# Tuning a nanobody against a Bauldia litoralis phasin

The target is a phasin from Bauldia litoralis, or possibly one domain of it. Phasins are proteins that coat bacterial storage granules.

The target sequence: MKDFDDFVADVLEGVKALAVGALKDYTQQLTTDAGSFLESTQEKVERWGNALAEGQLTAQEFSFLMKSQKDLAILASLAAAGITAARLKRLRDDLMELIIGRAIGFFAPGG

The binder is a 113-residue nanobody, which starts as: EVQLVESGGGVVQPGGSLRLSCVASRIVIRLFKMAWYRQTPGNQRDWLATISRSGKTKYADSVKGRFTVSRDNAKNTVYLQMNSLRPEDTALYYCRDEILDYWGQGTLVTVSS

Co-folded model of the target and the binder:
């Protein structure tokens, strides 16, 4: 069984890779916001991830459930750094897609 | 500026014990996997131990059973308890954030008879 701590670490590594170019100086804020989201949603993510692993949810259903979690929309550290609202929305969307993709690979690997 | 500051190094006789501390500033380590490494002159840094955000640990074979890594997130601190120290444990000891790749400056441990 894969461990939620390992999942968090995997997601944070992916978030670090997302923080390139102009975003590199915000790597700490991005990883902190993503980690805080996973911490606050741990029970749901574990339950839905286990259901995905057991075939009780499709990847599409899992993605829909994850996207219904609106608390990732709170990127407080980045908003305080003066990033525009439009750019914050794009980052939220990218971060959610990254988390979902990593979760599918983590809980229900194709190999 | 993010800093990881190790302390607790010193001179100890073989068989002795030391407790190292790594205090983080300008980063909250609660969410991050943390690790200890050590380095002798002319060599690469060797991994010793890792502790997950929830406190799960892994150890290198060379220190398993003698070293214990722990964390106190309220104090933003990681510890390395070193028991049954040997002369070959003499090294500069480093704390690392395994996600963000921040390193401390190191604390020197000398084990000599």
């Amino acid at each position: 069984m894969k461990d939620f701590d390992d999942f968090v670490a995997d997601v944070l590594e992916g978030v670090k890779a997302l923080a390139v170019g102009a975003l590199k100086d915000y790597t700490q804020q991005l990883t902190t916001d993503a980690g805080s989201f996973l911490e606050s949603t741990q029970e749901k993510v574990e339950r839905w991830g286990n259901a995905l692993a057991e075939g009780q949810l499709t990847a599409q259903e899992f993605s829909f459930l994850m996207k219904s979690q609106k608390d990732l929309a709170i990127l407080a550290s980045l908003a305080a750094a003066g990033i525009t609202a439009a750019r914050l929305k794009r980052l939220r969307d990218d971060l959610m897609e990254l988390i979902i993709g990593r979760a599918i690979g983590f809980f229900a690997p194709g190999g | 500026e993010v800093q990881l500051v190790e302390s607790g190094g010193g001179v100890v006789q073989p068989g002795g014990s030391l407790r190292l501390s790594c205090v983080a500033s300008r980063i909250v380590i609660r969410l991050f996997k943390m690790a200890w490494y050590r380095q002798t002159p002319g060599n690469q840094r060797d991994w010793l131990a890792t502790i997950s955000r929830s406190g799960k640990t892994k150890y290198a074979d060379s220190v398993k059973g003698r070293f214990t890594v722990s964390r106190d997130n309220a104090k933003n601190t990681v510890y390395l308890q070193m028991n049954s120290l040997r002369p070959e444990d003499t090294a500069l000891y480093y704390c690392r954030d395994e996600i963000l790749d921040y390193w401390g400056q190191g604390t020197l441990v000398t084990v000599s008879s």

The site is almost entirely helical. One stretch of the target offers acidic Asp3, Asp5 and Asp6, nonpolar Phe4, Val8, Ala9 and Leu12, and basic Lys16. Another, from Thr27 to Gln42, is mostly polar and includes acidic Glu39. Numbering runs sequentially along each chain, with no antibody scheme.

Every structure here, and every verdict on whether binding rises, falls or holds, is computed rather than measured. Each candidate is built from the working design, the best so far, and compared with it.

## R53P and S54E

With R53P and S54E in CDR2, computed binding goes down sharply. The binder's Arg53 had formed a salt bridge with target Asp5, hydrogen-bonded to Gln42 and leaned on Phe4 and Val8, while its Ser54 also bonded to Asp5. The candidate has no reliable pose. Plausibly, removing a positive charge and adding a negative one suits this acidic patch poorly.

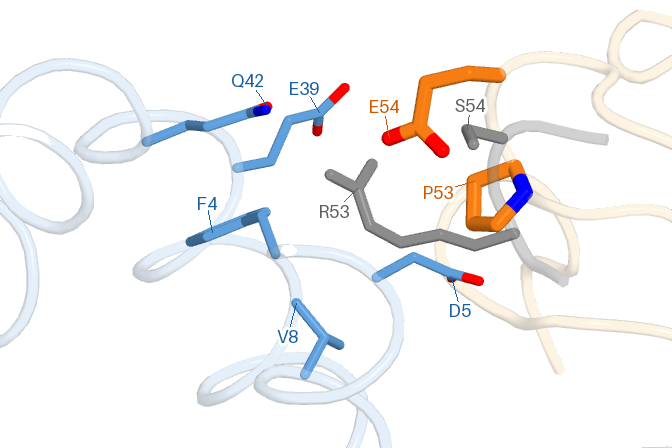
R53P and S54E near target Phe4, Asp5 and Gln42, with old side chains gray, new ones orange and target residues blue. The close-ups each come from a single predicted structure, whose polar contacts are dashed; only those that persist from model to model count as bonds in the text.

## L31M and F32Y

The CDR1 pair L31M and F32Y scores above the starting design. Met31 keeps leucine's contact with target Gly35 and Glu39, though not Thr32. Tyr32 rests against target Leu12 and Thr31 as phenylalanine did, and adds a hydrogen bond to Thr31. A ring with a polar tip seems suited to this mixed surface, though either change could drive the gain.

Elsewhere, the binder's Arg53 gains a salt bridge to Glu39, and its Leu100 shifts from Gln28 and Thr31 to Lys16. This becomes the working design.

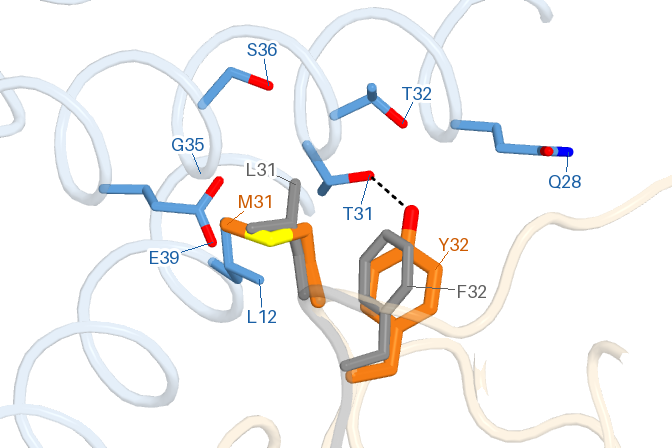
L31M and F32Y beside target Leu12, Thr31, Gly35 and Glu39.

## M31I and S52T

Combining M31I in CDR1 with S52T in CDR2 leaves computed binding about level. Ile31 trades target Glu39 for Leu12 and Thr32 while staying against Gly35. Thr52 retains a hydroxyl and, like serine, hydrogen-bonds to target Asp5. Added bonds from the binder's Tyr32 to Thr32 bring no net benefit, and the working design stays.

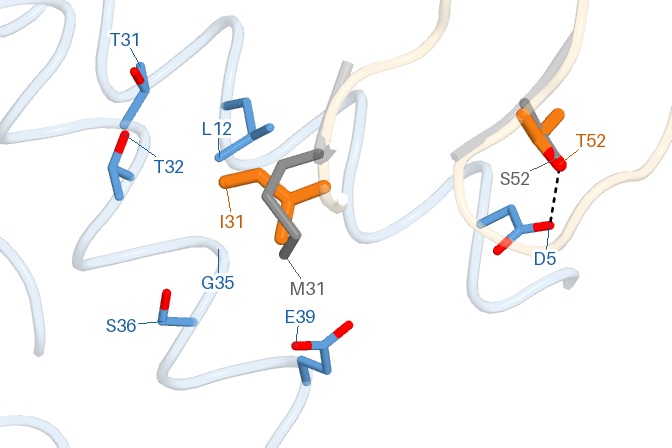
M31I and S52T with target Asp5, Leu12, Thr32 and Gly35.

## Y32R and D101E

A candidate carrying Y32R in CDR1 and D101E in CDR3 is expected to be a much weaker binder. Tyr32 had covered target Leu12 and bonded to Thr31, and Asp101 had paired with target Lys16. No dependable placement emerges. Arginine may be a poor cover for leucine, or the longer glutamate may misplace its charge.

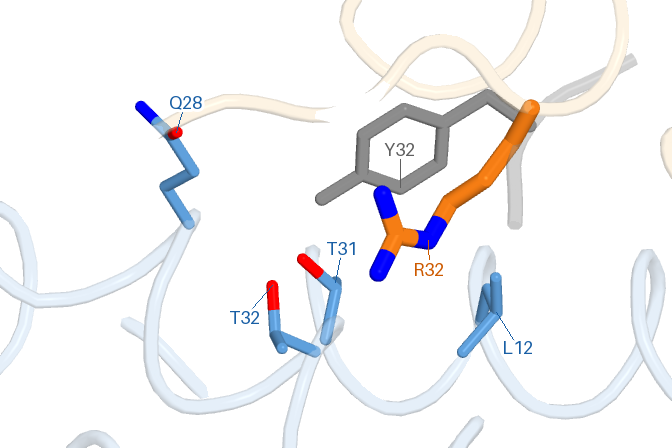
Y32R overlaid on the earlier design's pose, near target Leu12 and Thr31.

## R53K and I99P

R53K in CDR2 plus I99P in CDR3 scores far below the working design, and the pose is uncertain. Lysine keeps the charge but lacks the broad, flat tip of Arg53, which reached target Asp5, Glu39 and Gln42. Ile99 had sat against target Ala9 and Leu12, with a backbone hydrogen bond to Lys16. Proline removes much of that reach and constrains the loop, so either change could be costly.

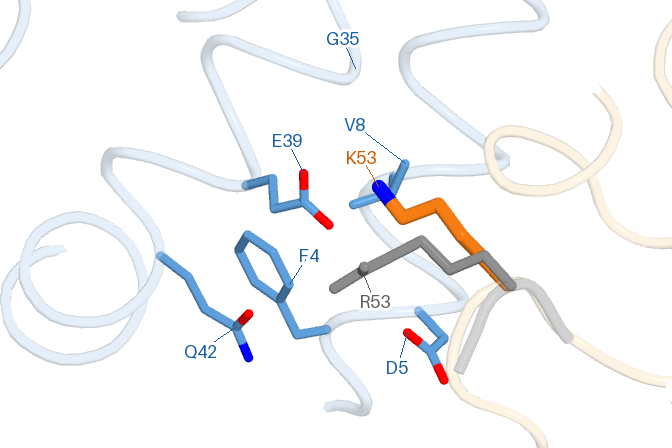
R53K superimposed on the earlier design's pose, with target Asp5, Glu39 and Gln42.

## R30N and I99V

Computed binding falls steeply with R30N in CDR1 and I99V in CDR3. Arg30's salt bridge to target Glu39 disappears, and the short, neutral asparagine finds no lasting partner. Val99 keeps the backbone bond to Lys16 and the contact with Leu12, but touches Glu13 instead of Ala9. The lost charge pair is a likely cost, perhaps compounded by the smaller side chain at 99.

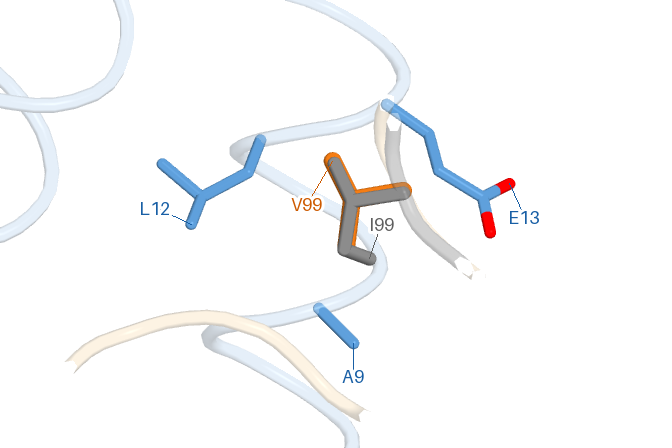
I99V next to target Ala9, Leu12 and Glu13.

## I27F and S52V

Pairing I27F in CDR1 with S52V in CDR2 gives a weaker predicted binder. Phe27 lies against target Gln28 as isoleucine did, gaining no new partner. Val52 still touches target Asp5 but has no hydroxyl to bond with it. The binder's Ser54 adds a backbone bond to Asp5, apparently without making up the difference.

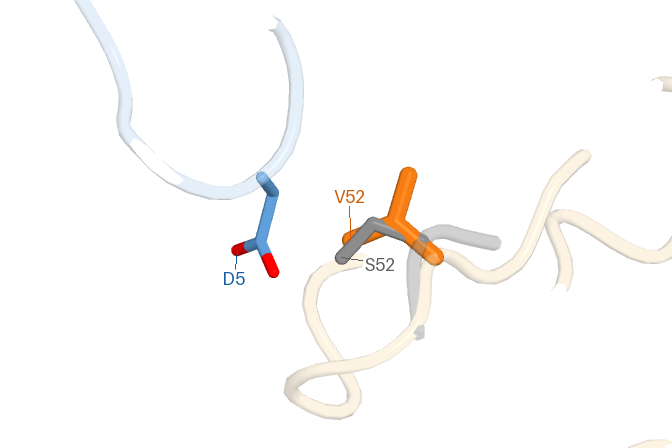
S52V beside target Asp5.

## Y32F and E98P

Y32F in CDR1, together with E98P in CDR3, scores below the working design. Phe32 preserves the ring's contact with target Leu12 and Thr31 but loses the hydrogen bond. Glu98 only grazed target Glu13, and proline makes no persistent contact. Two salt bridges also vanish, from the binder's Arg53 to Glu39 and from its Asp101 to Lys16. Proline may reshape CDR3, so the missing hydroxyl is not the only suspect.

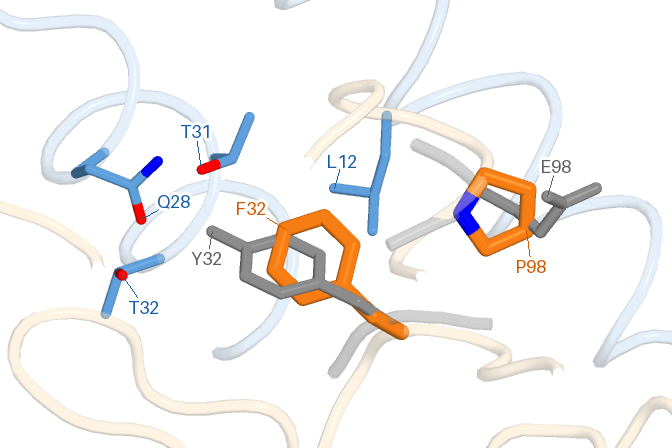
Y32F and E98P, with target Leu12, Gln28, Thr31 and Thr32.

## R26Y and S52V

When R26Y in CDR1 accompanies S52V, computed binding drops a long way and no trustworthy pose remains. Arg26 had bonded to target Gln28 through its backbone, which tyrosine could in principle do too. Val52 again removes a hydroxyl that served target Asp5. The old contacts do not explain why this pairing fares so much worse than the previous one with valine.

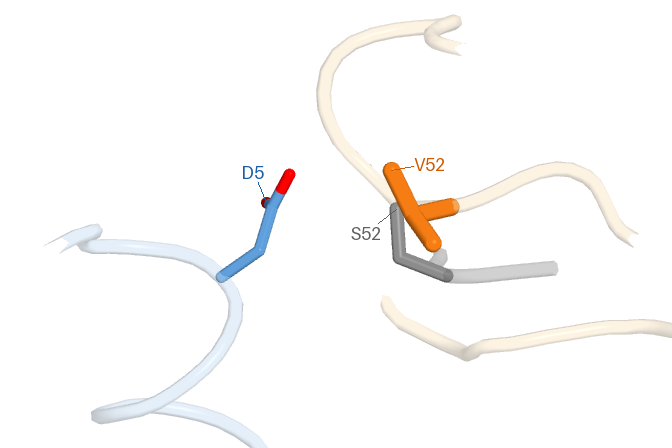
The S52V change and target Asp5.

## K56Q and L100M

K56Q in CDR2 and L100M in CDR3 make little difference to computed binding. Gln56 replaces the salt bridge to target Asp3 with a hydrogen bond, and Met100 meets target Thr27 instead of Lys16. The binder's Arg53 loses its bond to Gln42. Both positions seem to allow some latitude, but neither change is kept.

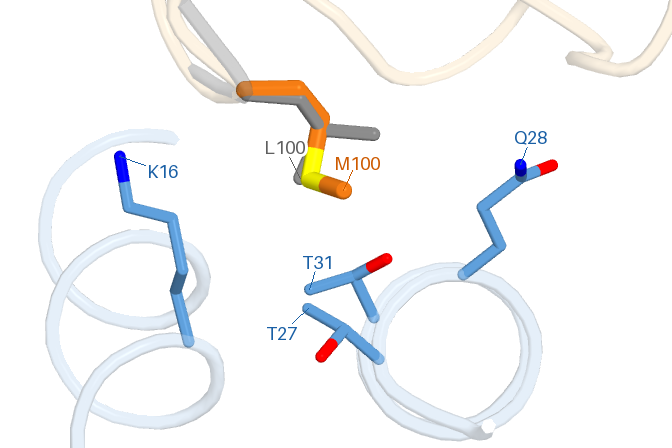
L100M among target Lys16, Thr27, Gln28 and Thr31.

## I29V and L100F

With I29V in CDR1 and L100F in CDR3, the nanobody is expected to bind far more weakly, and its position on the target is unresolved. Ile29 had no regular target contact, so any effect there is probably on loop shape. Leu100 had rested on target Lys16, where a rigid ring may fit less easily than leucine or methionine.

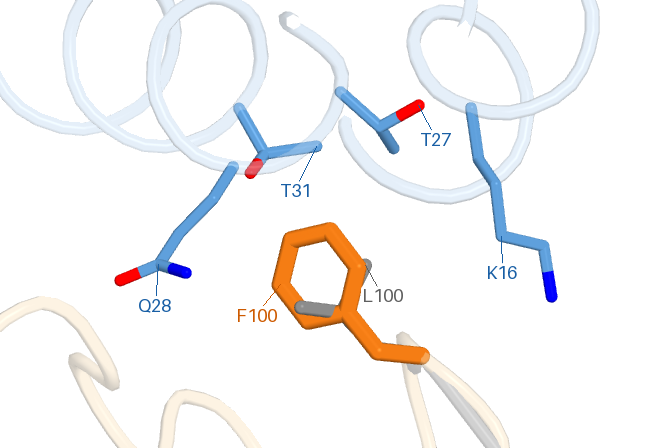
L100F laid over the earlier design's pose, near target Lys16 and Thr27.

## I29V and Y32F

Two CDR1 changes, I29V and Y32F, score well below the working design. Val29 stays off the target, and Phe32 keeps its packing but gives up the bond to target Thr31. The binder's Arg26 and Ile27 both lose hold of Gln28, and its Arg53 loses the salt bridge to Glu39. This suggests that position 29 may support CDR1 from behind, although its effect is not isolated.

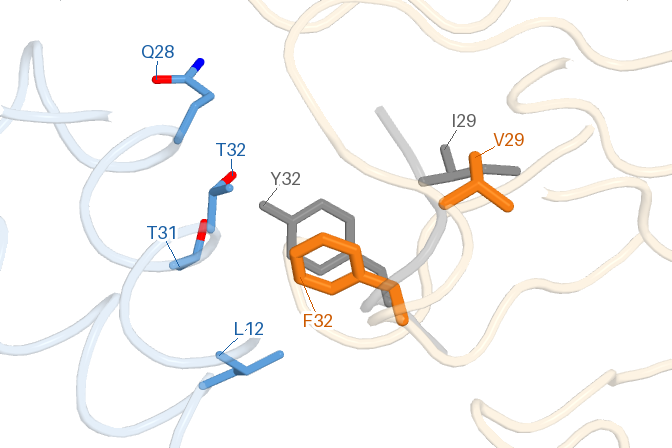
Y32F and I29V, with target Leu12, Gln28 and Thr31.

## M31L and L100F

Computed binding goes down heavily for M31L in CDR1 with L100F. Leu31 contacts target Thr32 and Gly35 but misses Glu39, which methionine reached. Phe100 touches Thr27 as well as Lys16. These modest shifts do not account for so large a fall, though both candidates containing Phe100 fare badly.

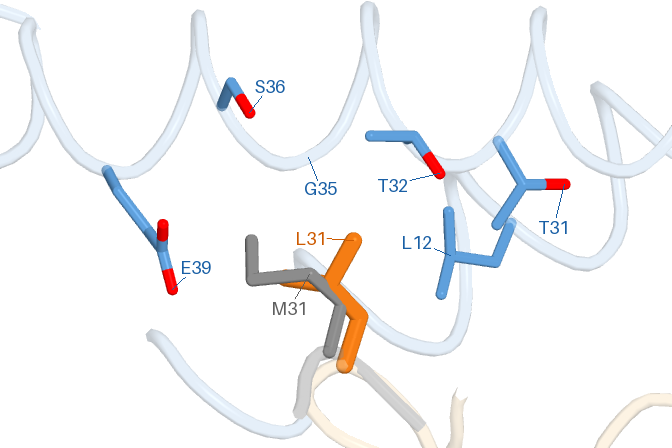
M31L near target Thr32, Gly35 and Glu39.

## I27L and R53Y

I27L in CDR1 with R53Y in CDR2 is expected to be a stronger binder. Leu27 keeps the contact with target Gln28. Tyr53 gives up arginine's salt bridges and its bond to Gln42, and instead lies against target Asp5, Val8 and Glu39. A broad ring may cover this surface well enough to make the charge unnecessary.

Nearby, the binder's Arg30 gains a hydrogen bond to Ser36, its Tyr32 gains one to Thr32, and its Lys56 settles against Asp5. The two changes share the credit, and both enter the working design.

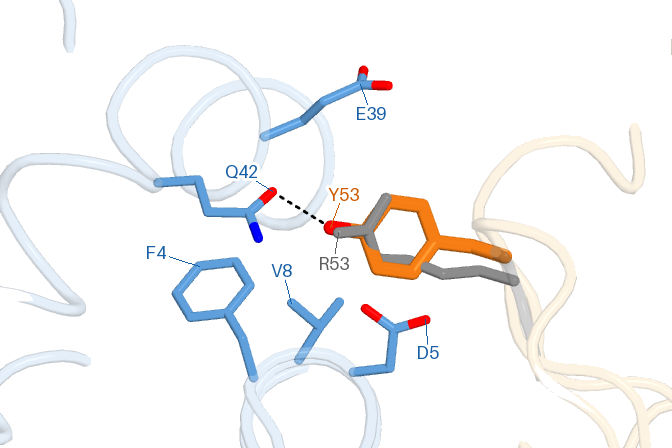
R53Y with target Phe4, Asp5, Val8 and Glu39.

## S52N and K58N

The pair S52N and K58N, both in CDR2, scores far below the new working design and cannot be placed with confidence. Ser52 had hydrogen-bonded to target Asp5, and Lys58 had formed a salt bridge with Asp6. Asparagine can donate hydrogen bonds, but it may be too bulky at 52, and it offers no charge at 58.

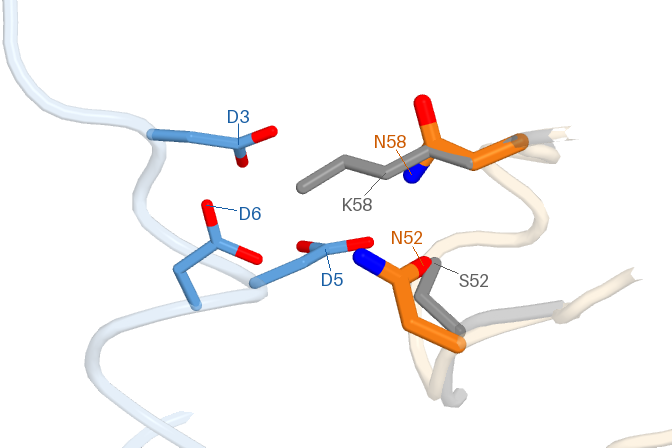
S52N and K58N overlaid on the earlier design's pose, by target Asp3, Asp5 and Asp6.

## M31I and S52T, revisited

Applied to the design containing Leu27 and Tyr53, M31I and S52T lower computed binding. Ile31 again exchanges target Glu39 for Leu12 and Thr32, but Thr52 now touches Asp5 without a hydrogen bond. The binder's Lys56 gains a salt bridge to Asp5, while its Lys58 loses the one to Asp6 and its Arg30 releases Ser36. A pair that was neutral earlier can be costly once its neighbors change.

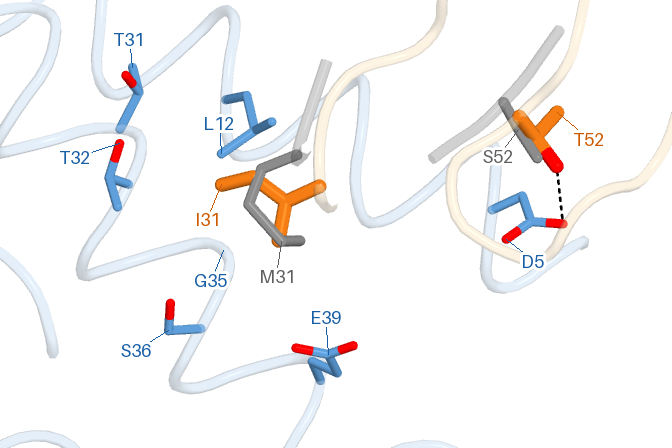
M31I and S52T alongside target Asp5, Leu12, Gly35 and Glu39.

## Y32F and Y53M

Y32F in CDR1 and Y53M in CDR2 yield a much weaker predicted binder with no settled pose. Phenylalanine cannot supply Tyr32's hydrogen bonds to target Thr31 and Thr32. Methionine replaces the flat ring over Asp5, Val8 and Glu39 with a flexible chain. Either loss may matter, though every candidate that reverts to Phe32 scores lower.

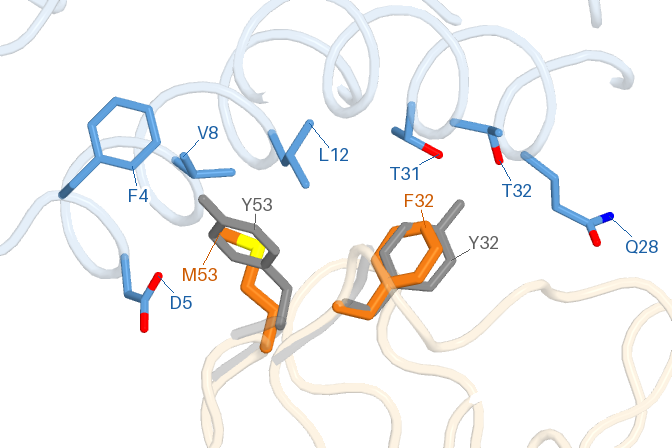
Y53M and Y32F, with target Asp5, Val8, Leu12 and Thr31.

## What this target wants

The best design carries I27L, L31M, F32Y and R53Y. It scores far above the start, and its predicted interface is confident.

Its sequence: EVQLVESGGGVVQPGGSLRLSCVASRLVIRMYKMAWYRQTPGNQRDWLATISYSGKTKYADSVKGRFTVSRDNAKNTVYLQMNSLRPEDTALYYCRDEILDYWGQGTLVTVSS

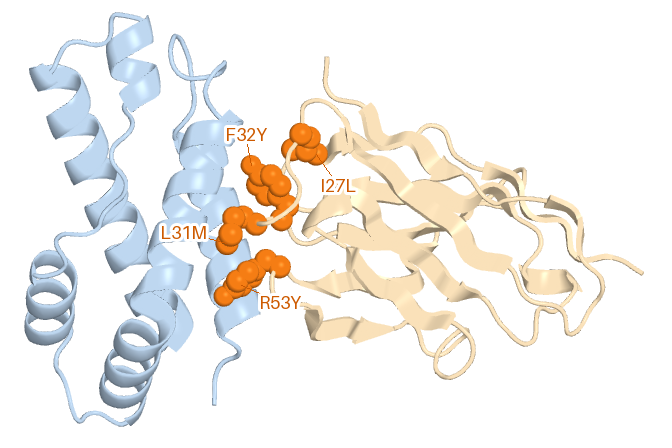
The final complex, with the target pale blue, the binder pale orange and side chains that differ from the start as orange spheres.

Since changes came in pairs, preferences at single positions are inferences. At the center, the predictions favor two binder tyrosines: Tyr32 to cover target Leu12 and bond to Thr31 and Thr32, and Tyr53 to lie across Asp5, Val8 and Glu39. Nonpolar Leu27, Met31 and Ile99 add contact with target Gln28, Gly35, and Ala9 and Leu12, respectively.

Around them, the predictions favor small hydroxyl side chains at binder positions 52 and 54 for target Asp5, and complementary charges: Arg30 for Glu39, Lys58 for Asp6 and Asp101 for Lys16. Positions 56 and 100 look more forgiving, accepting glutamine and methionine together.

The modelled results argue against removing the hydroxyl at 32 or 52, putting proline at 53, 98 or 99, adding an acid beside target Asp5, or placing phenylalanine at 100. They also favor keeping the binder's Ile29, even though it makes no lasting contact with the target.